Student: The target is a Rhodothermales 4-carboxymuconolactone decarboxylase domain protein: MATTTAEETAAEQVHEKAEQALGFVPNLITEITDENPAVADAYLTSQALVEEGGVLSAAEQQAVILAVSSYNDCHYCTKAHAVAGQQAGLDAETVETINEGGLPSDDRLKSLVRATRRIFGKRGWLSDVDEAEFADLGLERPELYEIVALAGIKTISNYVNHIADTEVDEPFQT

The starting minibinder is: SDADLSDAEEIEIMQEMFDLSAEIVAKRNGIASGEDALSSDKGRKRVNNLFLFLFFSLMSSKKNTLRGAKAEMEALLAAS

Folding the sequences together gives this model.
Amino acid sequence: MATTTAEETAAEQVHEKAEQALGFVPNLITEITDENPAVADAYLTSQALVEEGGVLSAAEQQAVILAVSSYNDCHYCTKAHAVAGQQAGLDAETVETINEGGLPSDDRLKSLVRATRRIFGKRGWLSDVDEAEFADLGLERPELYEIVALAGIKTISNYVNHIADTEVDEPFQT
Amino acid sequence: SDADLSDAEEIEIMQEMFDLSAEIVAKRNGIASGEDALSSDKGRKRVNNLFLFLFFSLMSSKKNTLRGAKAEMEALLAAS
Repeated sequence: MATTTAEETAAEQVHEKAEQALGFVPNLITEITDENPAVADAYLTSQALVEEGGVLSAAEQQAVILAVSSYNDCHYCTKAHAVAGQQAGLDAETVETINEGGLPSDDRLKSLVRATRRIFGKRGWLSDVDEAEFADLGLERPELYEIVALAGIKTISNYVNHIADTEVDEPFQT
Repeated sequence: SDADLSDAEEIEIMQEMFDLSAEIVAKRNGIASGEDALSSDKGRKRVNNLFLFLFFSLMSSKKNTLRGAKAEMEALLAAS
């Protein structure tokens, strides 16, 4: 099967983007790019854009990610996110509370965790009343859309890792 | 092998991998140290994103261990 010139250029552009952003090309980017460079480009670009242009702080982003941790079901997922969250400024009690399904005591983090759970519990079907409630708590559409973006971006990396790991395990169990 | 690691030992290795990610971000951005990279919100976002990205990318291989993933990050820093 012949590789098209457009497809070769797309893969090269993704690798250049990864080199510029990260200083190297990670294995995950190589895995995705080998199969579908458009997906790799979308993932790397969206991650960089949310990092630079997002309205949530690093601690706030991690609280959101912890609140949706149910889609992070590998052995190390909770521990890795706990390390990242505490390094971003979440205290250990906050991390533990969110992981247990509770609400943190800090008002801003509490509001973010509530909004995150509401969005995923309703699969994005927020009513006007929901939006007004969150607006009163200081969470308007910029914050709500970032919550959606964080979860979506995380899903790309998580599910690709699951698919790639499953394919390697099953065919070659010897 | 990771089979003999306690939960505390796993977290310690992950913390070391986080610290390596901070040093890589510092080098990438012309910052004096990983500690300095963590002094701003933008720097913390970059380090968190790199740490989680590297962690899950390296651990996606069935044969990688926490110790092996950390060694690969050490090599990455040395090559940076």

Where do they meet?

Tutor: Binder helices 1 and 3 cover the target's Y76, K79, A80, V83 and A84, and helix 3 also reaches its L22, F24 and Y43. All structures and outcomes here are computed, with nothing measured experimentally. Each mutant is compared with the parent, the best design so far.

Student: What does R28->Q + L52->I do to the binder?

Tutor: Predicted affinity falls sharply. R28 hydrogen-bonds to the target's Q20 backbone, and L52 nestles against its A80, H81 and A84. The mutant cannot be placed reliably, so either swap could be responsible.

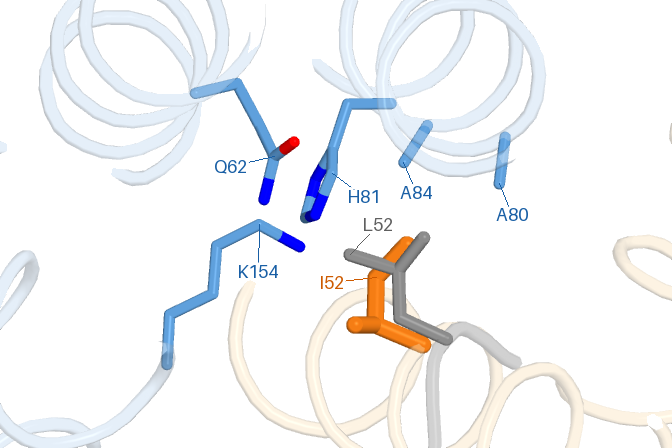
L52->I near target A80, H81 and A84, with the old side chain gray, the new orange and the target blue. Throughout, dashed lines are the polar contacts of just the one model drawn; the text follows the consensus of the predictions, so the two can differ.

Student: And D2->L + F53->W?

Tutor: The pair is predicted to diminish binding. L2 loses the aspartate's hydrogen bond to target Y76. W53 keeps the phenylalanine's neighbors and adds target L28, L44 and Q47, so touching more residues is no guarantee of improvement.

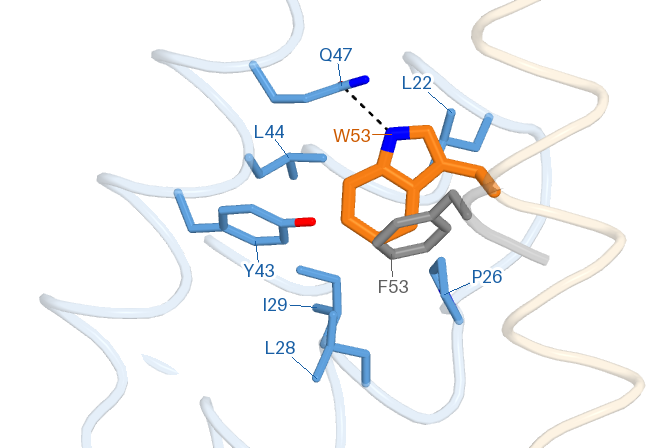
F53->W among target L22, I29, Y43 and Q47.

Student: What about D7->W + E10->M?

Tutor: That is predicted to be severely damaging, and no dependable binding mode emerges. Both acids form salt bridges with target K79, which neutral replacements cannot do, a plausible cause.

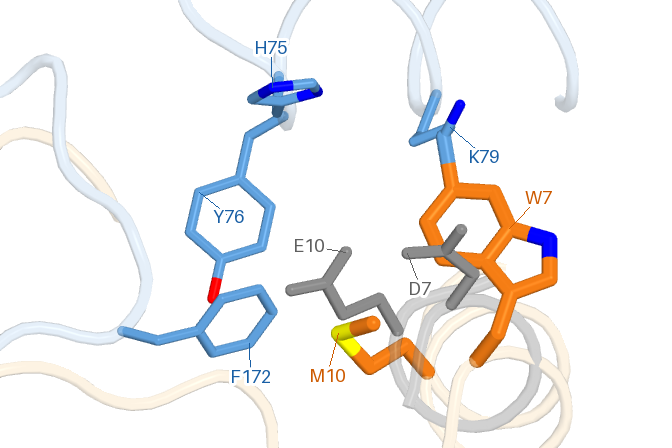
D7->W + E10->M near target H75, Y76 and K79.

Student: How does L50->Y + L66->H fare?

Tutor: Predicted affinity drops. Where L50 only grazes target L22, tyrosine rests against it and hydrogen-bonds to its backbone. But H66 gives up leucine's contact with target Y76, which may outweigh that gain.

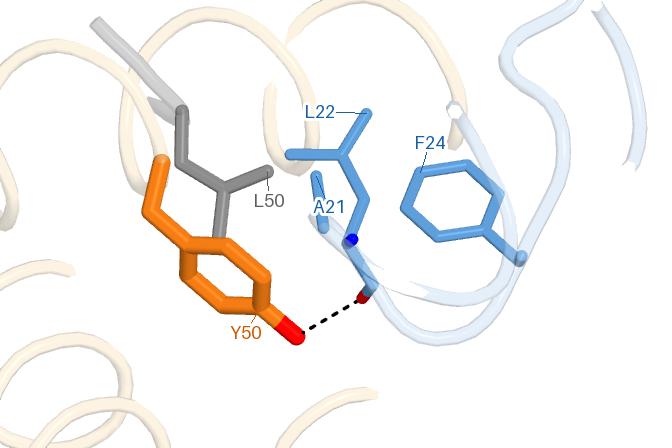
L50->Y beside target A21, L22 and F24.

Student: And N49->F?

Tutor: It is predicted to be tolerated, with little change, and the parent stays. Asparagine skims target Q47 and E51, while the ring lies against target L22, Y43 and Q47. The contacts don't explain why this brings no benefit.

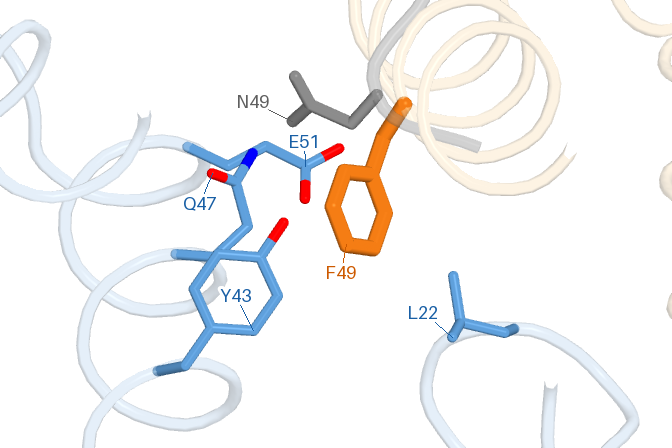
N49->F with target L22, Y43, Q47 and E51.

Student: What happens with M59->P?

Tutor: It is predicted to destabilize the complex greatly, leaving its arrangement uncertain. M59 leans on target Y76. Proline is shorter and lacks the backbone NH a helix needs, so it probably also distorts helix 3.

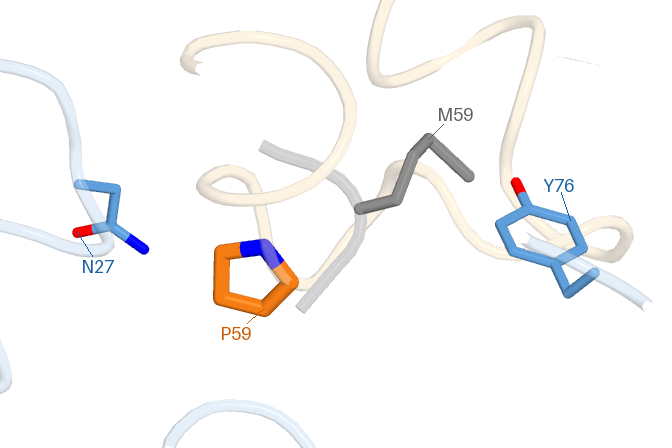
M59->P near target N27 and Y76.

Student: What about L52->N?

Tutor: This is predicted to be damaging. Leucine's snug fit against target A80, H81 and A84 gives way to glancing contacts. A smaller, polar side chain probably fills this spot poorly.

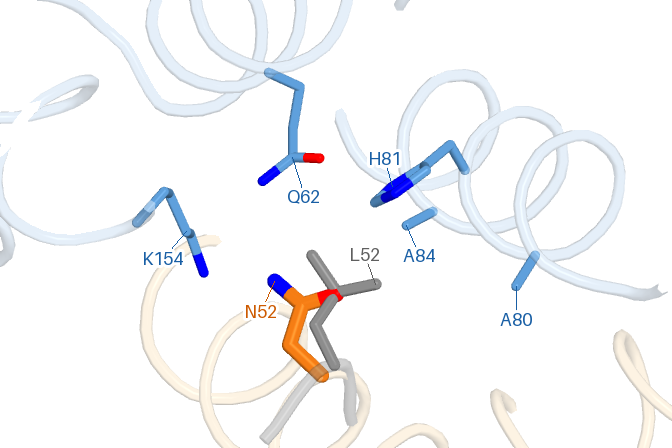
L52->N near target A80, H81, A84 and K154.

Student: And D41->S + L66->K?

Tutor: Predicted affinity plunges, and no trustworthy structure results. D41 accepts a hydrogen bond from the target's A58 backbone, and L66 touches its Y76. Serine may be too short, or lysine too polar; the effects cannot be separated.

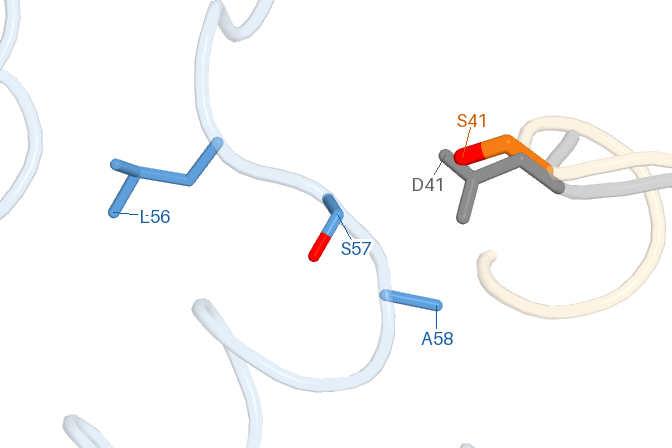
D41->S beside target L56, S57 and A58.

Student: What does L38->W + L52->Q do?

Tutor: It is predicted to diminish binding. Position 38 only brushes target Q87 either way. The binder shifts, and Q52 hydrogen-bonds to target E51 and K154 but leaves A80 and A84. As with asparagine, polarity seems a poor substitute for leucine's fit.

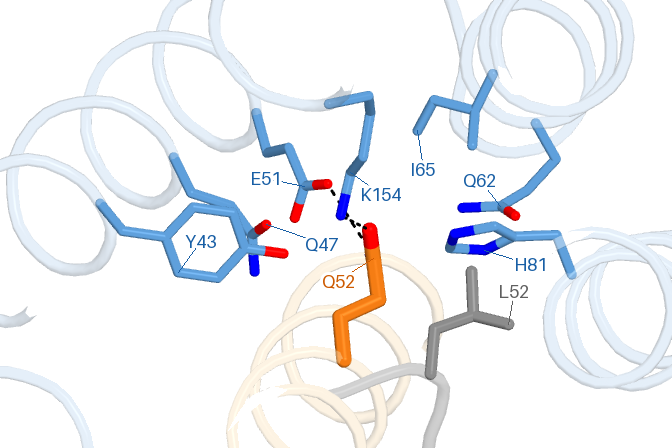
L52->Q with target Q47, E51, H81 and K154.

Student: How about F55->M + L76->F?

Tutor: The pair is predicted to boost binding and becomes the parent. M55 keeps target A80 but loses the ring's contact with target Y76. In binder helix 4, F76 retains leucine's partner, target F24, and adds G23. The binder also repositions, bringing its I24 against target F24. Aromatic contact may help, but neither swap can be credited alone.

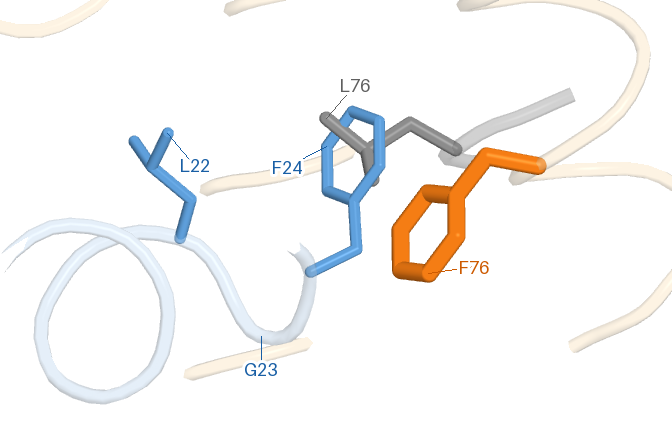
L76->F near target L22, G23 and F24, with the old binder laid onto the new pose.

Student: And R44->K?

Tutor: Predicted affinity rises, so K44 is carried forward. Arginine touches target A88, while lysine touches both A88 and A58. The charge is unchanged, so the slimmer side chain may simply fit better.

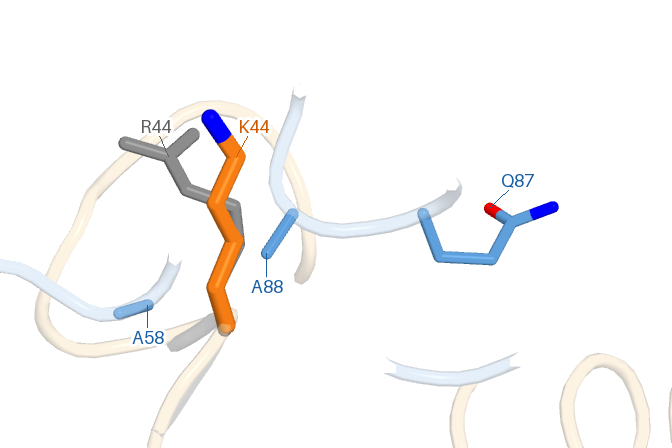
R44->K near target A58, Q87 and A88.

Student: What about L38->I + N48->F?

Tutor: They are predicted to destabilize the complex. Position 38 still hardly reaches target Q87. Asparagine's light touches become firm ring contacts with target A58, Q87 and A88, but binder F18 and L54 lose target A84 and F24, respectively. The bulk may nudge the binder out of place.

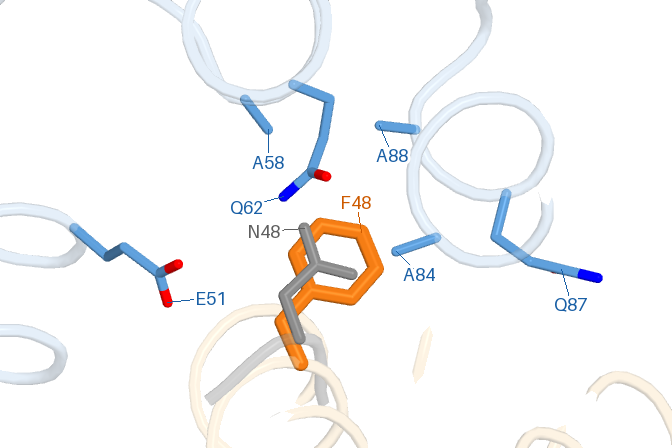
N48->F among target A58, A84, Q87 and A88.

Student: And D41->E + F56->R?

Tutor: The pair is predicted to be highly damaging. E41 preserves the hydrogen bond to the target's A58 backbone, though not the contact with its S57. In this parent, F56 occupies a largely nonpolar pocket of target I32, Y43, I156, S157 and V160. Arginine keeps only S157 and brings positive charge near target K154, the likelier problem.

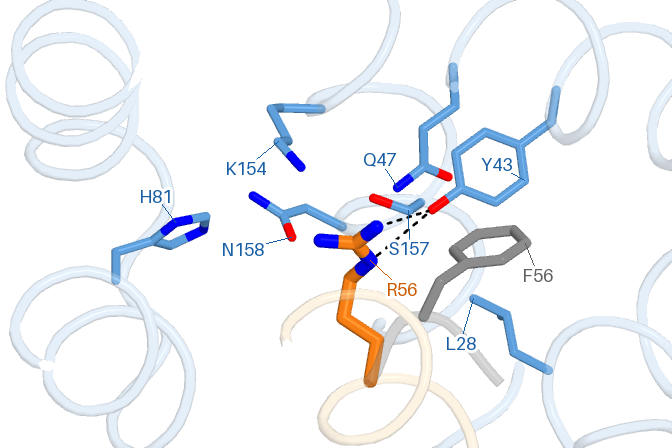
F56->R near target Y43, K154 and S157.

Student: What happens with F18->Y + L58->I?

Tutor: This is predicted to be advantageous, and both swaps join the parent. Y18 covers the same target V83, A84 and Q87 as phenylalanine, and position 58 remains peripheral to target L28 and Y76. Binder M55 now reaches target Y76, but the contacts offer no clear explanation.

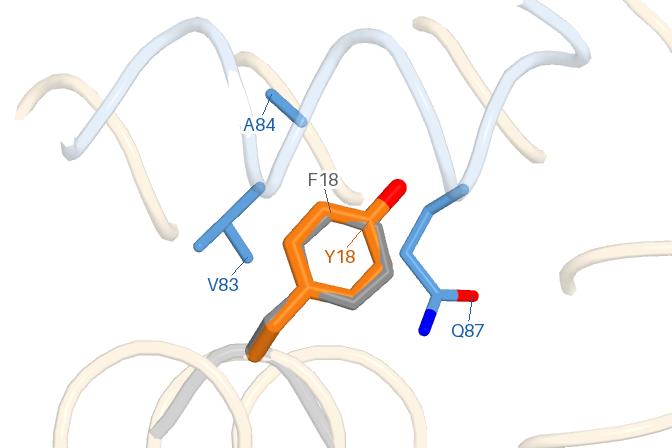
F18->Y against target V83, A84 and Q87.

Student: And F51->M?

Tutor: Predicted affinity falls steeply. The ring covers target A80, V83 and A84, whereas methionine makes no lasting contact. These small residues probably form a shallow surface that suits a broad, rigid partner.

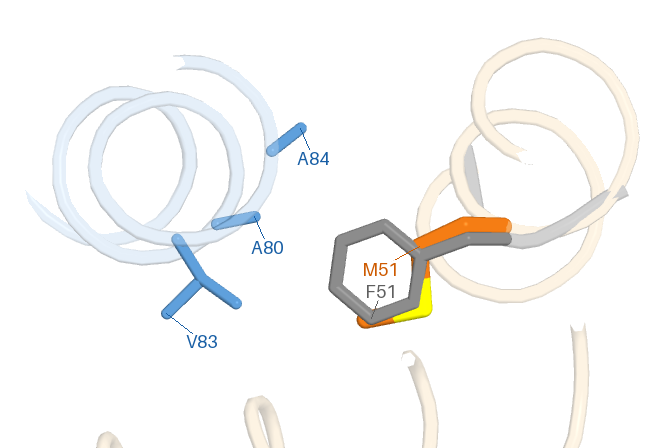
F51->M near target A80, V83 and A84.

Student: How does N48->Y + F53->M fare?

Tutor: It is predicted to diminish binding greatly. Unlike the loosely engaged asparagine, Y48 presses against target E51, A58 and Q62 and hydrogen-bonds to Q61. M53 keeps target L22, I29 and L44 but loses Y43. Crowding at 48 or the missing ring at 53 could be the cause.

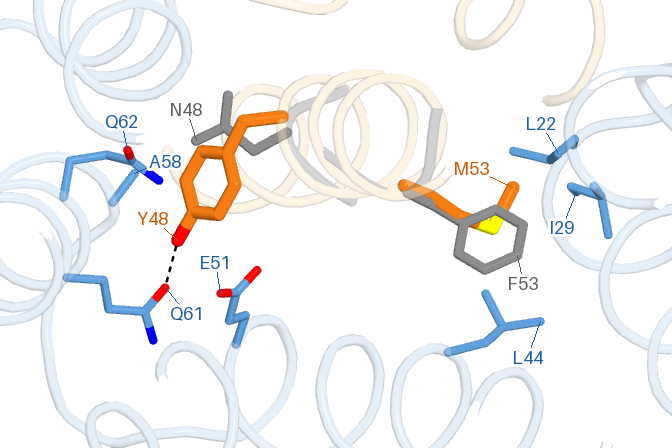
N48->Y + F53->M with target L22, I29, L44, E51 and Q61.

Student: What about Q15->A + M55->L?

Tutor: The predicted damage is large. Alanine drops glutamine's faint contact with target Q87, and L55 keeps target A80 but loses Y76. Branched leucine may fit less readily than flexible methionine, though such modest changes hardly explain the size of the drop.

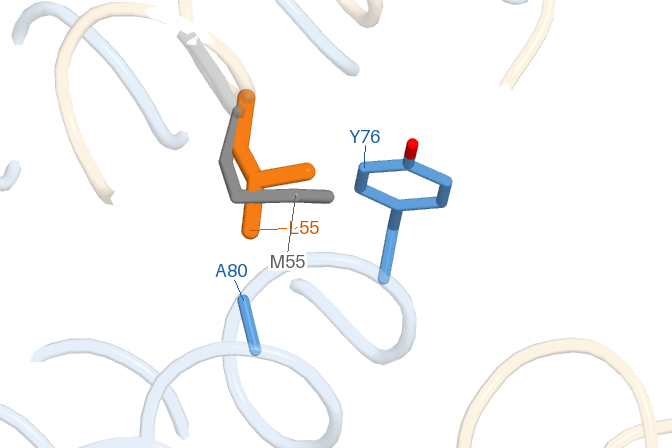
M55->L beside target Y76 and A80.

Student: And F56->V + F76->Y?

Tutor: They are predicted to destabilize the complex severely. Valine keeps target Y43 and S157 but no longer reaches I32, I156 or V160. The binder's new Y76 stays against target F24 and adds a hydrogen bond to the target's G23 backbone, so the underfilled pocket is the likelier cause.

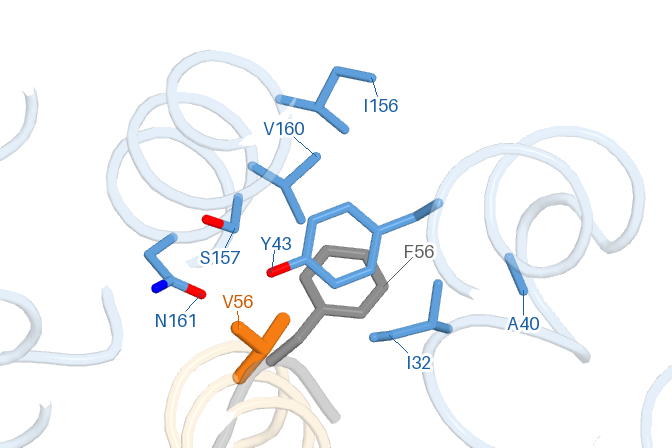
F56->V among target I32, Y43, I156, S157 and V160.

Student: Which design comes out best?

Tutor: The one carrying F18->Y + R44->K + F55->M + L58->I + L76->F, predicted to bind far better than the start, with a confidently modelled interface: SDADLSDAEEIEIMQEMYDLSAEIVAKRNGIASGEDALSSDKGKKRVNNLFLFLMFSIMSSKKNTLRGAKAEMEAFLAAS

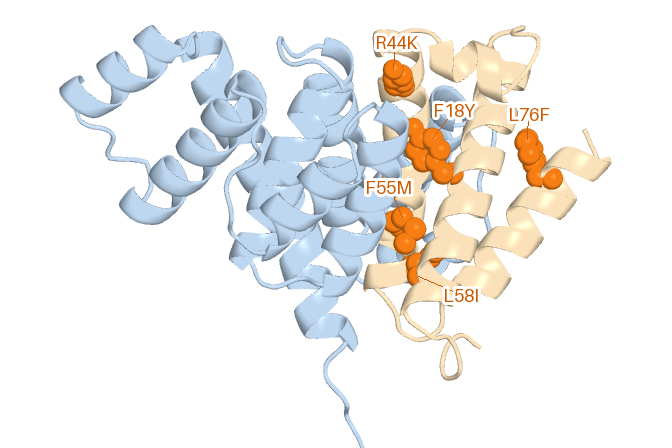
The final complex, with the target pale blue, the binder pale orange and the changed side chains as orange spheres.

Student: So what does this target want from a binder?

Tutor: The predictions favor a nonpolar face on binder helix 3. F51 covers target A80, V83 and A84, the clearest case for a ring, and L52 sits against target H81. F53 meets target L22, I29 and Y43, F56 fills the pocket by target I156 and V160, and M55 and M59 lie against target Y76. On the flanks, the best design has aromatic Y18 over target V83 and F76 against target F24, although both arrive in paired swaps.

Around that core, the predictions favor lysine over arginine at binder 44. They also appear to favor keeping D7 and E10 opposite target K79, and R28 and D41 hydrogen-bonded to the target backbone.

They disfavor proline at binder 59, asparagine at 52 and methionine at 51. Less certainly, since these come from paired swaps, they argue against rings at 48, replacing F53, and a small or positively charged residue at 56.